The site on this TonB C-terminal domain-containing protein, from a Bacteroidaceae bacterium, posed a mixed chemical problem. Its strands offered hydrophobic side chains to cover and backbone groups to hydrogen-bond with, but charged and polar residues lay among them and in the adjoining loops. The binder was a nanobody, numbered here sequentially along its chain. No experiment stands behind the structures or the binding outcomes; all are predictions.

Target sequence: MKIKHLFIIWCIVLFSNNIIAQSGRTIERTISGETYLIDTISLFVKNKNYKLPEGKQCDSFTIEDSSPLEKIFYNFLSKEKMNELVKSKAMVVLRIVCLPSGKIEAVSFLFRKKIFLSLAEIQSLEKKLINTQLKISTYCSGNHYVSMVAPIRFEKYTHVPL

Starting nanobody: QVQLVESGGGLVQAGGSLRLSCAASGFTGPISNMGWYRQAPGKEREFVAAIRWSDGSTYYADSVKGRFTISRDNAKNTVYLQMNSLKPEDTAVYYCAVLAAYEEFPGFYYQYWGQGTQVTVSS

Here is the predicted structure of the unmutated complex.
Amino acid sequence: MKIKHLFIIWCIVLFSNNIIAQSGRTIERTISGETYLIDTISLFVKNKNYKLPEGKQCDSFTIEDSSPLEKIFYNFLSKEKMNELVKSKAMVVLRIVCLPSGKIEAVSFLFRKKIFLSLAEIQSLEKKLINTQLKISTYCSGNHYVSMVAPIRFEKYTHVPL
Amino acid sequence: QVQLVESGGGLVQAGGSLRLSCAASGFTGPISNMGWYRQAPGKEREFVAAIRWSDGSTYYADSVKGRFTISRDNAKNTVYLQMNSLKPEDTAVYYCAVLAAYEEFPGFYYQYWGQGTQVTVSS
């Protein structure tokens, strides 16, 4: 009873979207040879071409230095765009798949409130992230990868660190 | 809101002992591991010790093996670092870290950091 409104809505949306209705479906858009999946209801964006690395997901790891990822956001956008995002308290959650070496292999974007970046801006950001190497340690054997989130609040990146 | 509260830092003479504690609260998903890192002035932050929450397995940096012991209290989401035979080289700010599942994203982890506690080992 207490959760019926949320749970029932979720179940209905999942089945209806796949069978009879297109409300809230994922939209595909191609830009510069890359195809993106965009869900305008869940505010989710990913590159369709990225695949999970080989091996098993490892749940035993530490993140020693994520500053290379954060540095991307200090000079990513124009001053005017950044001011707009700070005023609106814009937030996006990055979902990151990373190799034991610290190399980012895949990223997806879950926006809060609205999708406030253009697809071109998202593609530019994705390319910078994929070229980024974090400092991590993993404690699993064999081929493996790790999965992590990085919540990005744009107000944090208003001053470039030295 | 997730909080990590470190305690137990201070000043100690070389050869002495110190016990750090870190209590974690406000998590909405299960903890994968908890551990300790340290950063001396002008140096990069380095791993010290971690304990896997599922089975209690422990991991140590080579520089502290045999001198430091990590332990836990599962019920309190608390880890301890017993530091024995302390050396001036152990002087640093010690940070607690918790790797926990992000409840909205099953299988995805987020690492939370404490504010740190100073450990100073005098010669």

CDR3 made most of the starting interface, lying along the target's strands around Phe61, Arg95 and Val149. CDR1 met the target's backbone at Asp59 and Phe61, while CDR2 and the framework reached its Tyr139, Thr62 and Glu64. Each mutant was compared with the parent sequence, the best design up to that point.

When the binder took on N33K, its predicted engagement with the target was severely impaired. Asn33 in CDR1 had hydrogen-bonded to the backbone of target Phe61, and the mutant could not be placed with confidence. A long, charged lysine may have been hard to accommodate so near the target's main chain.

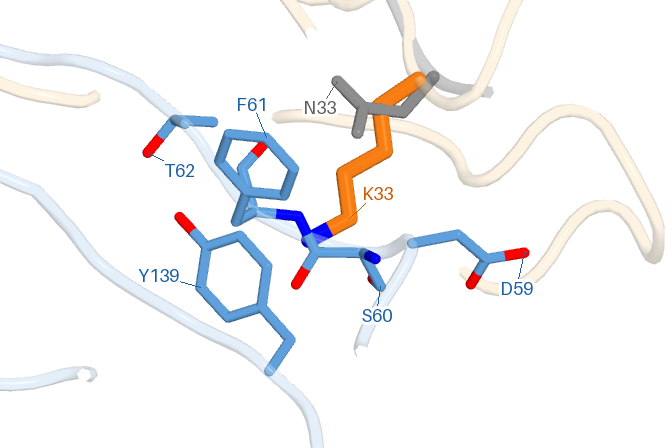
N33K, laid onto the parent's pose near target Ser60, Phe61 and Thr62, with the old side chain gray, the new one orange and target residues blue. Each close-up shows one of several predicted models, with close polar atoms joined by dashes; the text follows the consensus of the predictions, so the two can differ.

Carrying Y102V, the binder was predicted to bind about as before. Tyr102 in CDR3 had rested on target Val149, which the smaller valine only grazed. The binder also lost the salt bridge from its Glu104 to target Arg112 and the contact of its Phe105 with target Val93, so neither seemed essential. The parent sequence was kept.

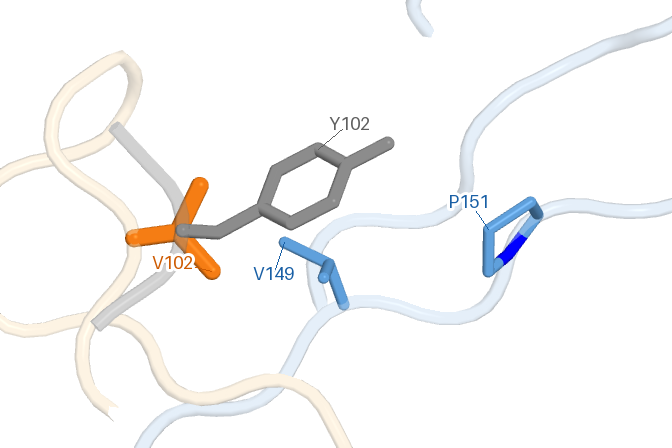
Y102V beside target Val149 and Pro151.

When S32N was introduced, what we saw was looser predicted binding. Ser32 in CDR1 had hydrogen-bonded to the backbone of target Asp59, and the mutant gave no reliable binding geometry. Asparagine can also donate a hydrogen bond, but its larger amide perhaps did not fit where a short hydroxyl had.

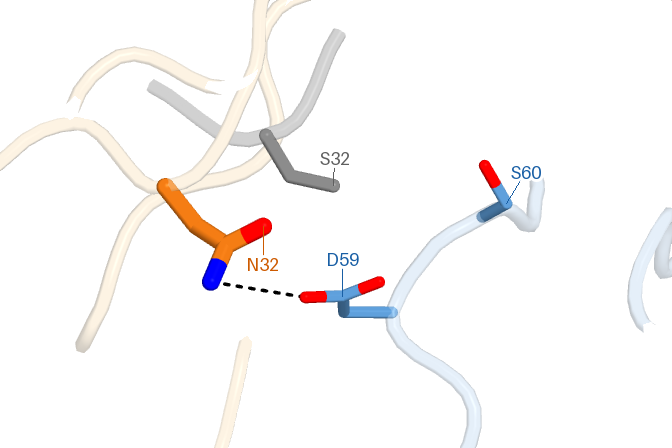
S32N beside target Asp59 and Ser60.

The complex bearing L99I was likely looser than that of the parent sequence. Leu99 in CDR3 had lain against target Phe61, whereas the isoleucine mutant had no trustworthy placement. The two side chains are similarly hydrophobic, which suggested that branching nearer the backbone disturbed the packing or the loop's shape.

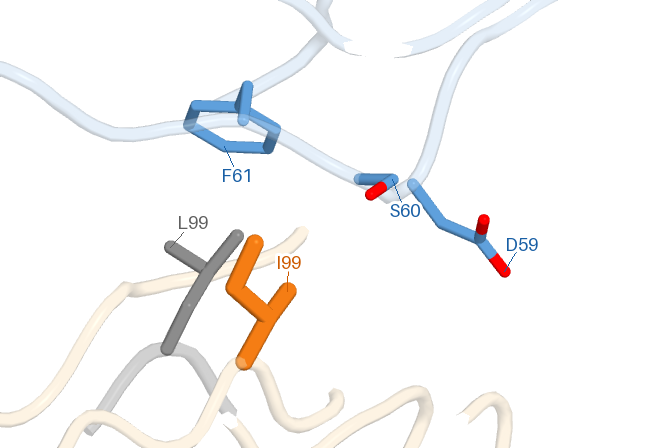
L99I beside target Asp59, Ser60 and Phe61.

There was reason to expect that Y59F made binding much weaker. Tyr59 in CDR2 had packed against target Tyr139, and without its hydroxyl the model could not settle on a complex. That hydroxyl had shown no hydrogen bond to the target, so the contacts left this large effect unexplained.

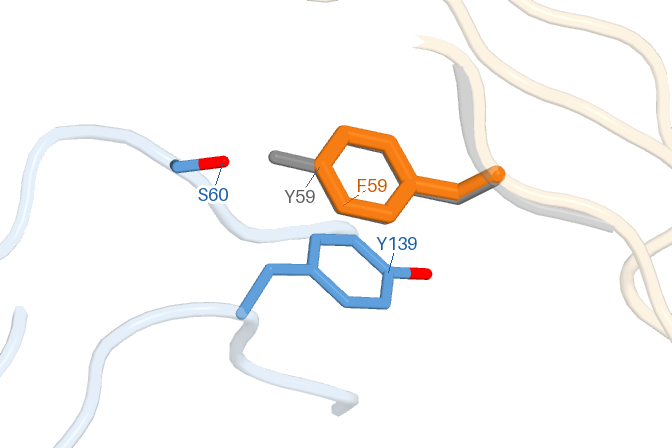
Y59F, laid onto the parent's pose near target Ser60 and Tyr139.

With N33V, the binder's modelled engagement was enhanced. Valine gave up the asparagine's hydrogen bond to the backbone of target Phe61 and packed against target Ser60 instead. Taken with the lysine result, this suggested that a compact, uncharged side chain mattered more here than the hydrogen bond. This mutant became the parent sequence.

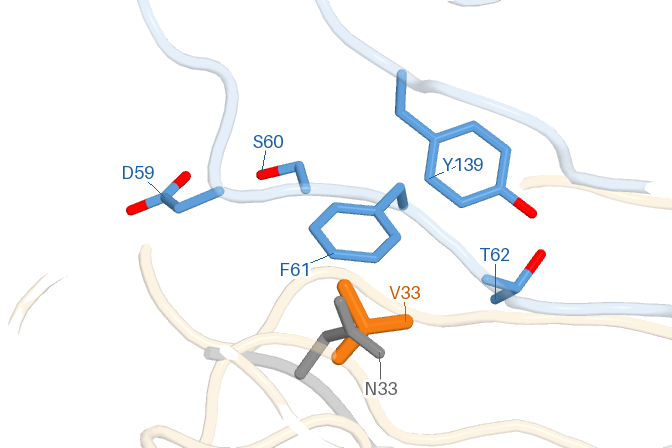
N33V beside target Ser60, Phe61 and Thr62.

Given Y59W, the binder was predicted to bind more readily. Tryptophan lay against target Tyr139 as the tyrosine had, although binder Arg52 lost its contact with target Ser60. The broader indole may have covered the target's ring better, and like tyrosine, but unlike phenylalanine, it carries a polar group. The mutation was carried forward alongside N33V.

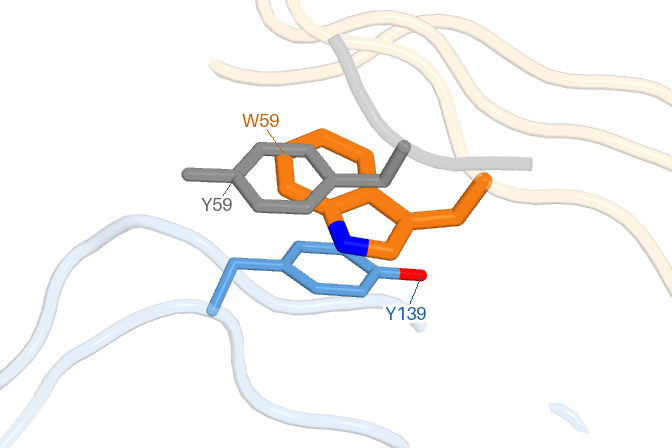
Y59W beside target Tyr139.

Introducing Y110R gave far looser computed binding. Tyr110 in CDR3 had covered target Val149 and Pro151, and no dependable pose emerged with arginine. Those nonpolar residues suit a flat ring and offer nothing to compensate a charge, which probably accounted for the loss.

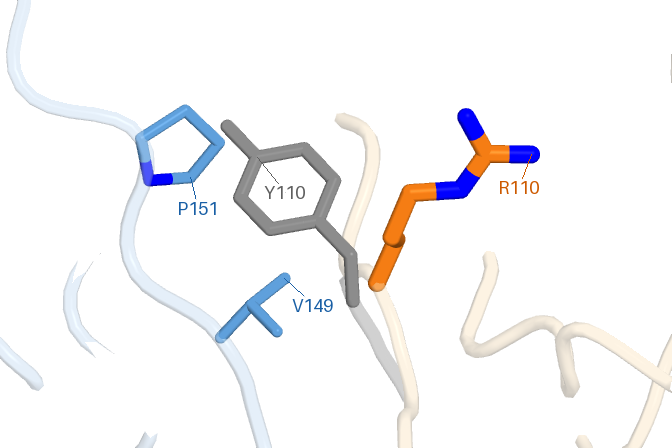
Y110R, laid onto the parent's pose near target Val149 and Pro151.

The complex formed with F108W was likely tighter than the parent's. Phe108 in CDR3 had packed on target Arg95, Ser147, Met148 and Val149. Tryptophan kept Arg95 and Ser147, and in this model exchanged the others for Ile96 and Val97. Its larger ring apparently reached further across the neighbouring strands, and it joined the parent sequence.

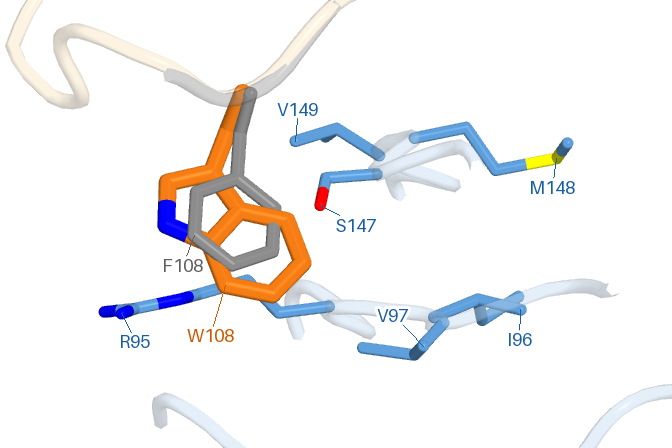
F108W among target Arg95, Ile96, Val97, Ser147, Met148 and Val149.

The prediction for Q111L was much weaker binding. Gln111 in CDR3 had both packed on target Ile63 and hydrogen-bonded to its backbone; leucine kept only the packing. New contacts from binder Phe47 to target Thr62 and from binder Phe105 to target Arg95 did not make up the difference. The likely cost was a backbone group left without its polar partner.

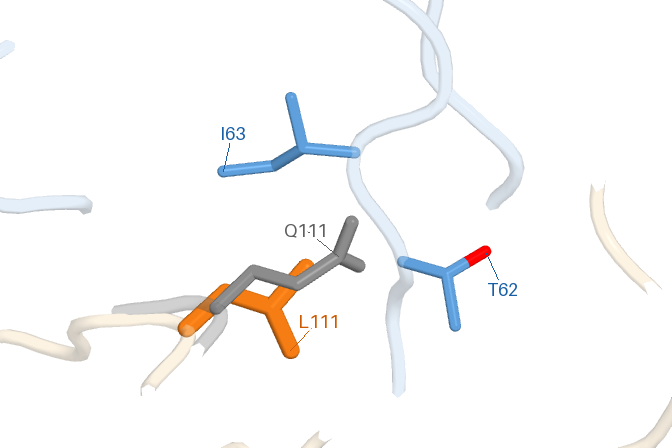
Q111L beside target Thr62 and Ile63.

Once the binder took on Y109H, its predicted engagement was impaired. Like Tyr109 in CDR3, histidine packed on target Asp59 and Phe61 and made main-chain hydrogen bonds with target Ser147 and Val149. The unchanged contacts did not explain the result, though a smaller, more polar ring may have covered Phe61 less well.

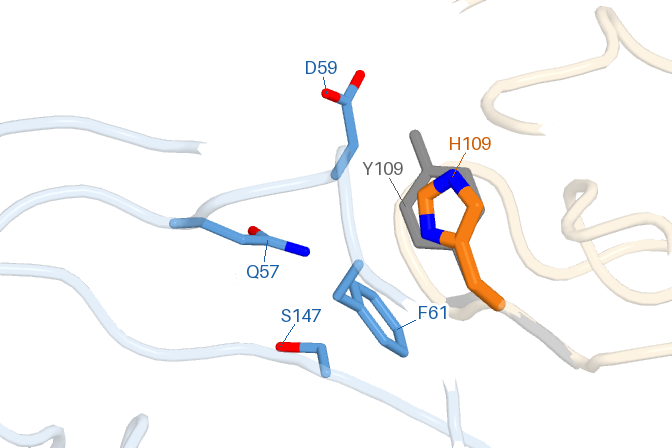
Y109H among target Gln57, Asp59, Phe61 and Ser147.

Bearing W108E, the binder was expected to bind far less readily. Glutamate touched target Arg95 and Val149 and hydrogen-bonded to Ser147, but lost the tryptophan's contacts with Ile96 and Val97. No salt bridge formed with Arg95. Across phenylalanine, tryptophan and glutamate, this patch appeared to reward broad aromatic cover over an opposite charge.

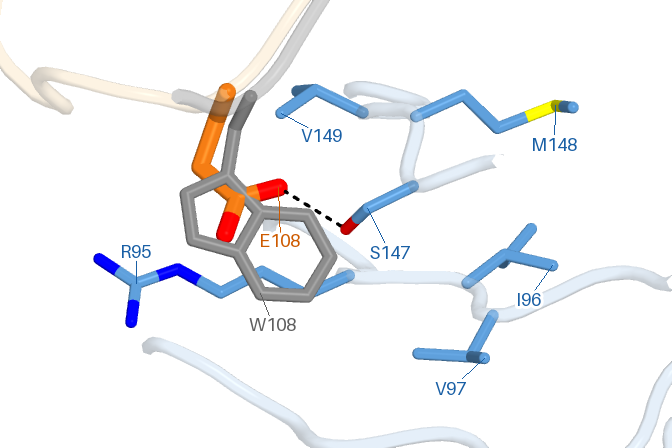
W108E among target Arg95, Ile96, Val97, Ser147 and Val149.

When Y102W was introduced, predicted binding held roughly steady. In the current parent, binder Tyr102 touched target Val93, Val149 and Pro151, and tryptophan did the same, while binder Phe105 lost its contact with target Leu110. With neither a smaller nor a larger side chain making a clear difference, the position seemed tolerant, and tyrosine stayed.

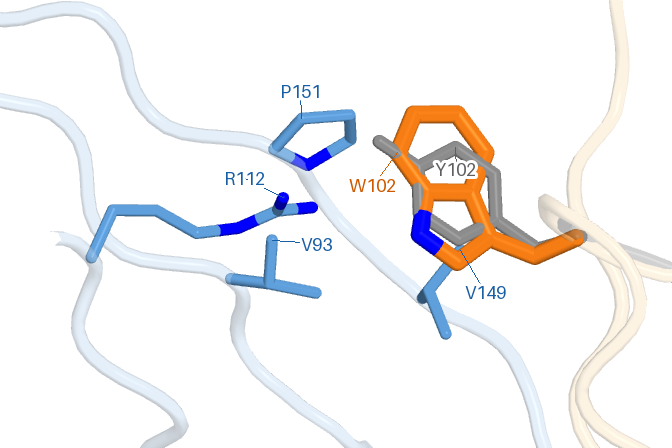
Y102W near target Val93, Arg112, Val149 and Pro151.

The complex bearing A50V was likely tighter than that of the parent sequence. Ala50 in CDR2 had only brushed target Thr62 and Tyr139, whereas valine packed against Tyr139, plausibly filling a gap. Binder Tyr37 exchanged a hydrogen bond to the backbone of target Ile63 for bonds to Thr62 and Glu64, and binder Gln111 gained packing on Thr62. Binder Phe47 left target Glu64, and binder Glu44 no longer sat near the like charge of target Asp65. Any of these shifts may have contributed, and the mutation was retained.

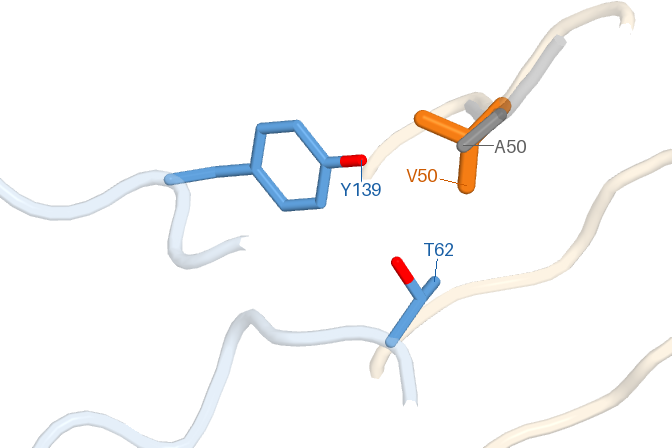
A50V beside target Thr62 and Tyr139.

There were grounds to expect much weaker binding from Q111I. Binder Gln111 had by now been packing on target Thr62 and Ile63 while still hydrogen-bonding to the Ile63 backbone, and the mutant's position on the target was uncertain. Like leucine, isoleucine has no side-chain group to make that bond, which strengthened the case for the amide.

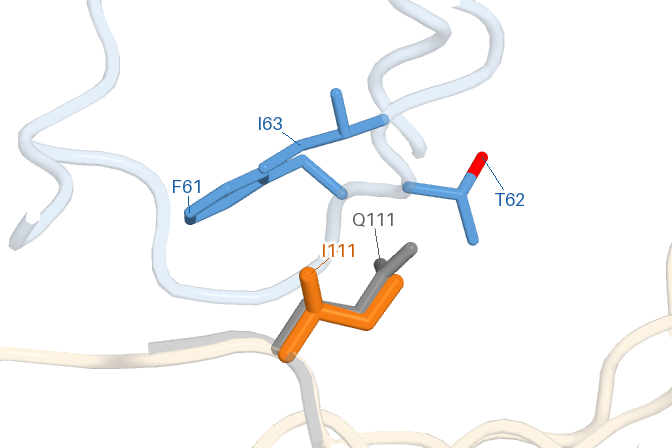
Q111I near target Phe61, Thr62 and Ile63.

With W59M, modelled engagement was badly impaired. Methionine still touched target Tyr139, as the tryptophan had, but binder Tyr37 lost its hydrogen bond to target Glu64. A flexible chain was probably a poor substitute for a rigid ring. Since phenylalanine had also fared badly, the position seemed to prefer an aromatic side chain with a polar group.

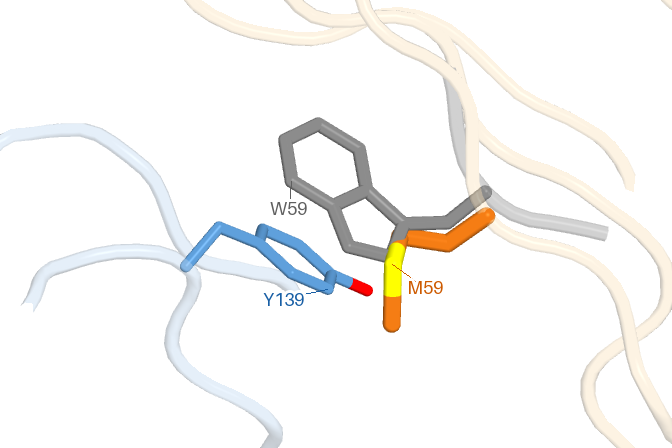
W59M beside target Tyr139.

Carrying V50L, the binder was predicted to bind much as before. Leucine kept the valine's contact with target Tyr139 and also reached Thr62. Binder Arg52 gained a hydrogen bond to target Ser60, and binder Tyr102 gained packing on target Val93. These additions brought no clear benefit, perhaps because valine already filled the space adequately, and the parent sequence stood.

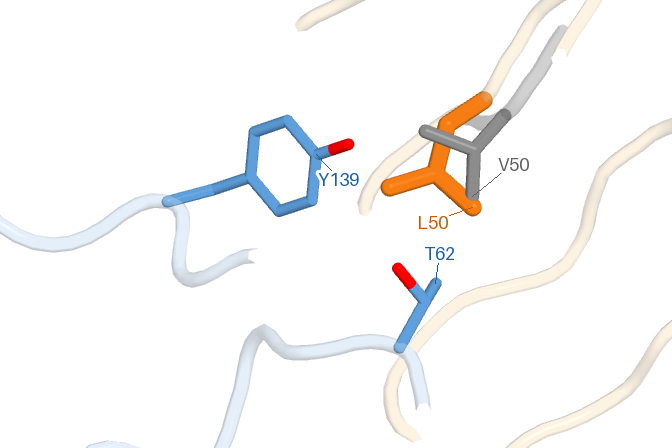
V50L beside target Thr62 and Tyr139.

The best design therefore combined N33V, A50V, Y59W and F108W. It was predicted to bind far better than the starting nanobody, with a confidently modelled interface in which binder Trp108 spanned target Arg95 to Val97 and Ser147 to Val149.

Final nanobody: QVQLVESGGGLVQAGGSLRLSCAASGFTGPISVMGWYRQAPGKEREFVAVIRWSDGSTWYADSVKGRFTISRDNAKNTVYLQMNSLKPEDTAVYYCAVLAAYEEFPGWYYQYWGQGTQVTVSS

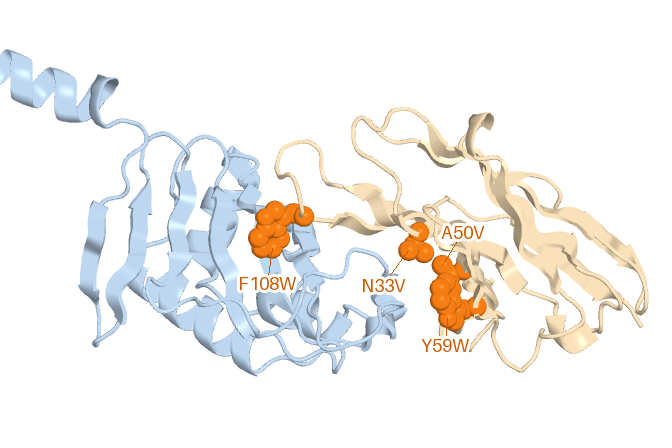
The whole final complex, with the target pale blue, the binder pale orange and the side chains that differ from the start as orange spheres.

For this target, the predictions favored aromatic cover of the strands, supported by a few well-placed hydrogen bonds. In the binder's CDR3, that meant tryptophan at 108 over target Arg95 and its neighbours, tyrosine at 109 and leucine at 99 against target Phe61, tyrosine at 110 over target Val149 and Pro151, and glutamine at 111 for the backbone of target Ile63. Around target Tyr139, they favored tryptophan at binder position 59 and valine or leucine at 50. CDR1 did best with small residues, serine at 32 and valine at 33, while position 102 accepted a range of sizes. The predictions argued against the charges tried at 33, 108 and 110, aliphatic replacements at 111, and phenylalanine or methionine at 59. Even the modest changes to asparagine at 32, isoleucine at 99 and histidine at 109 were disfavored.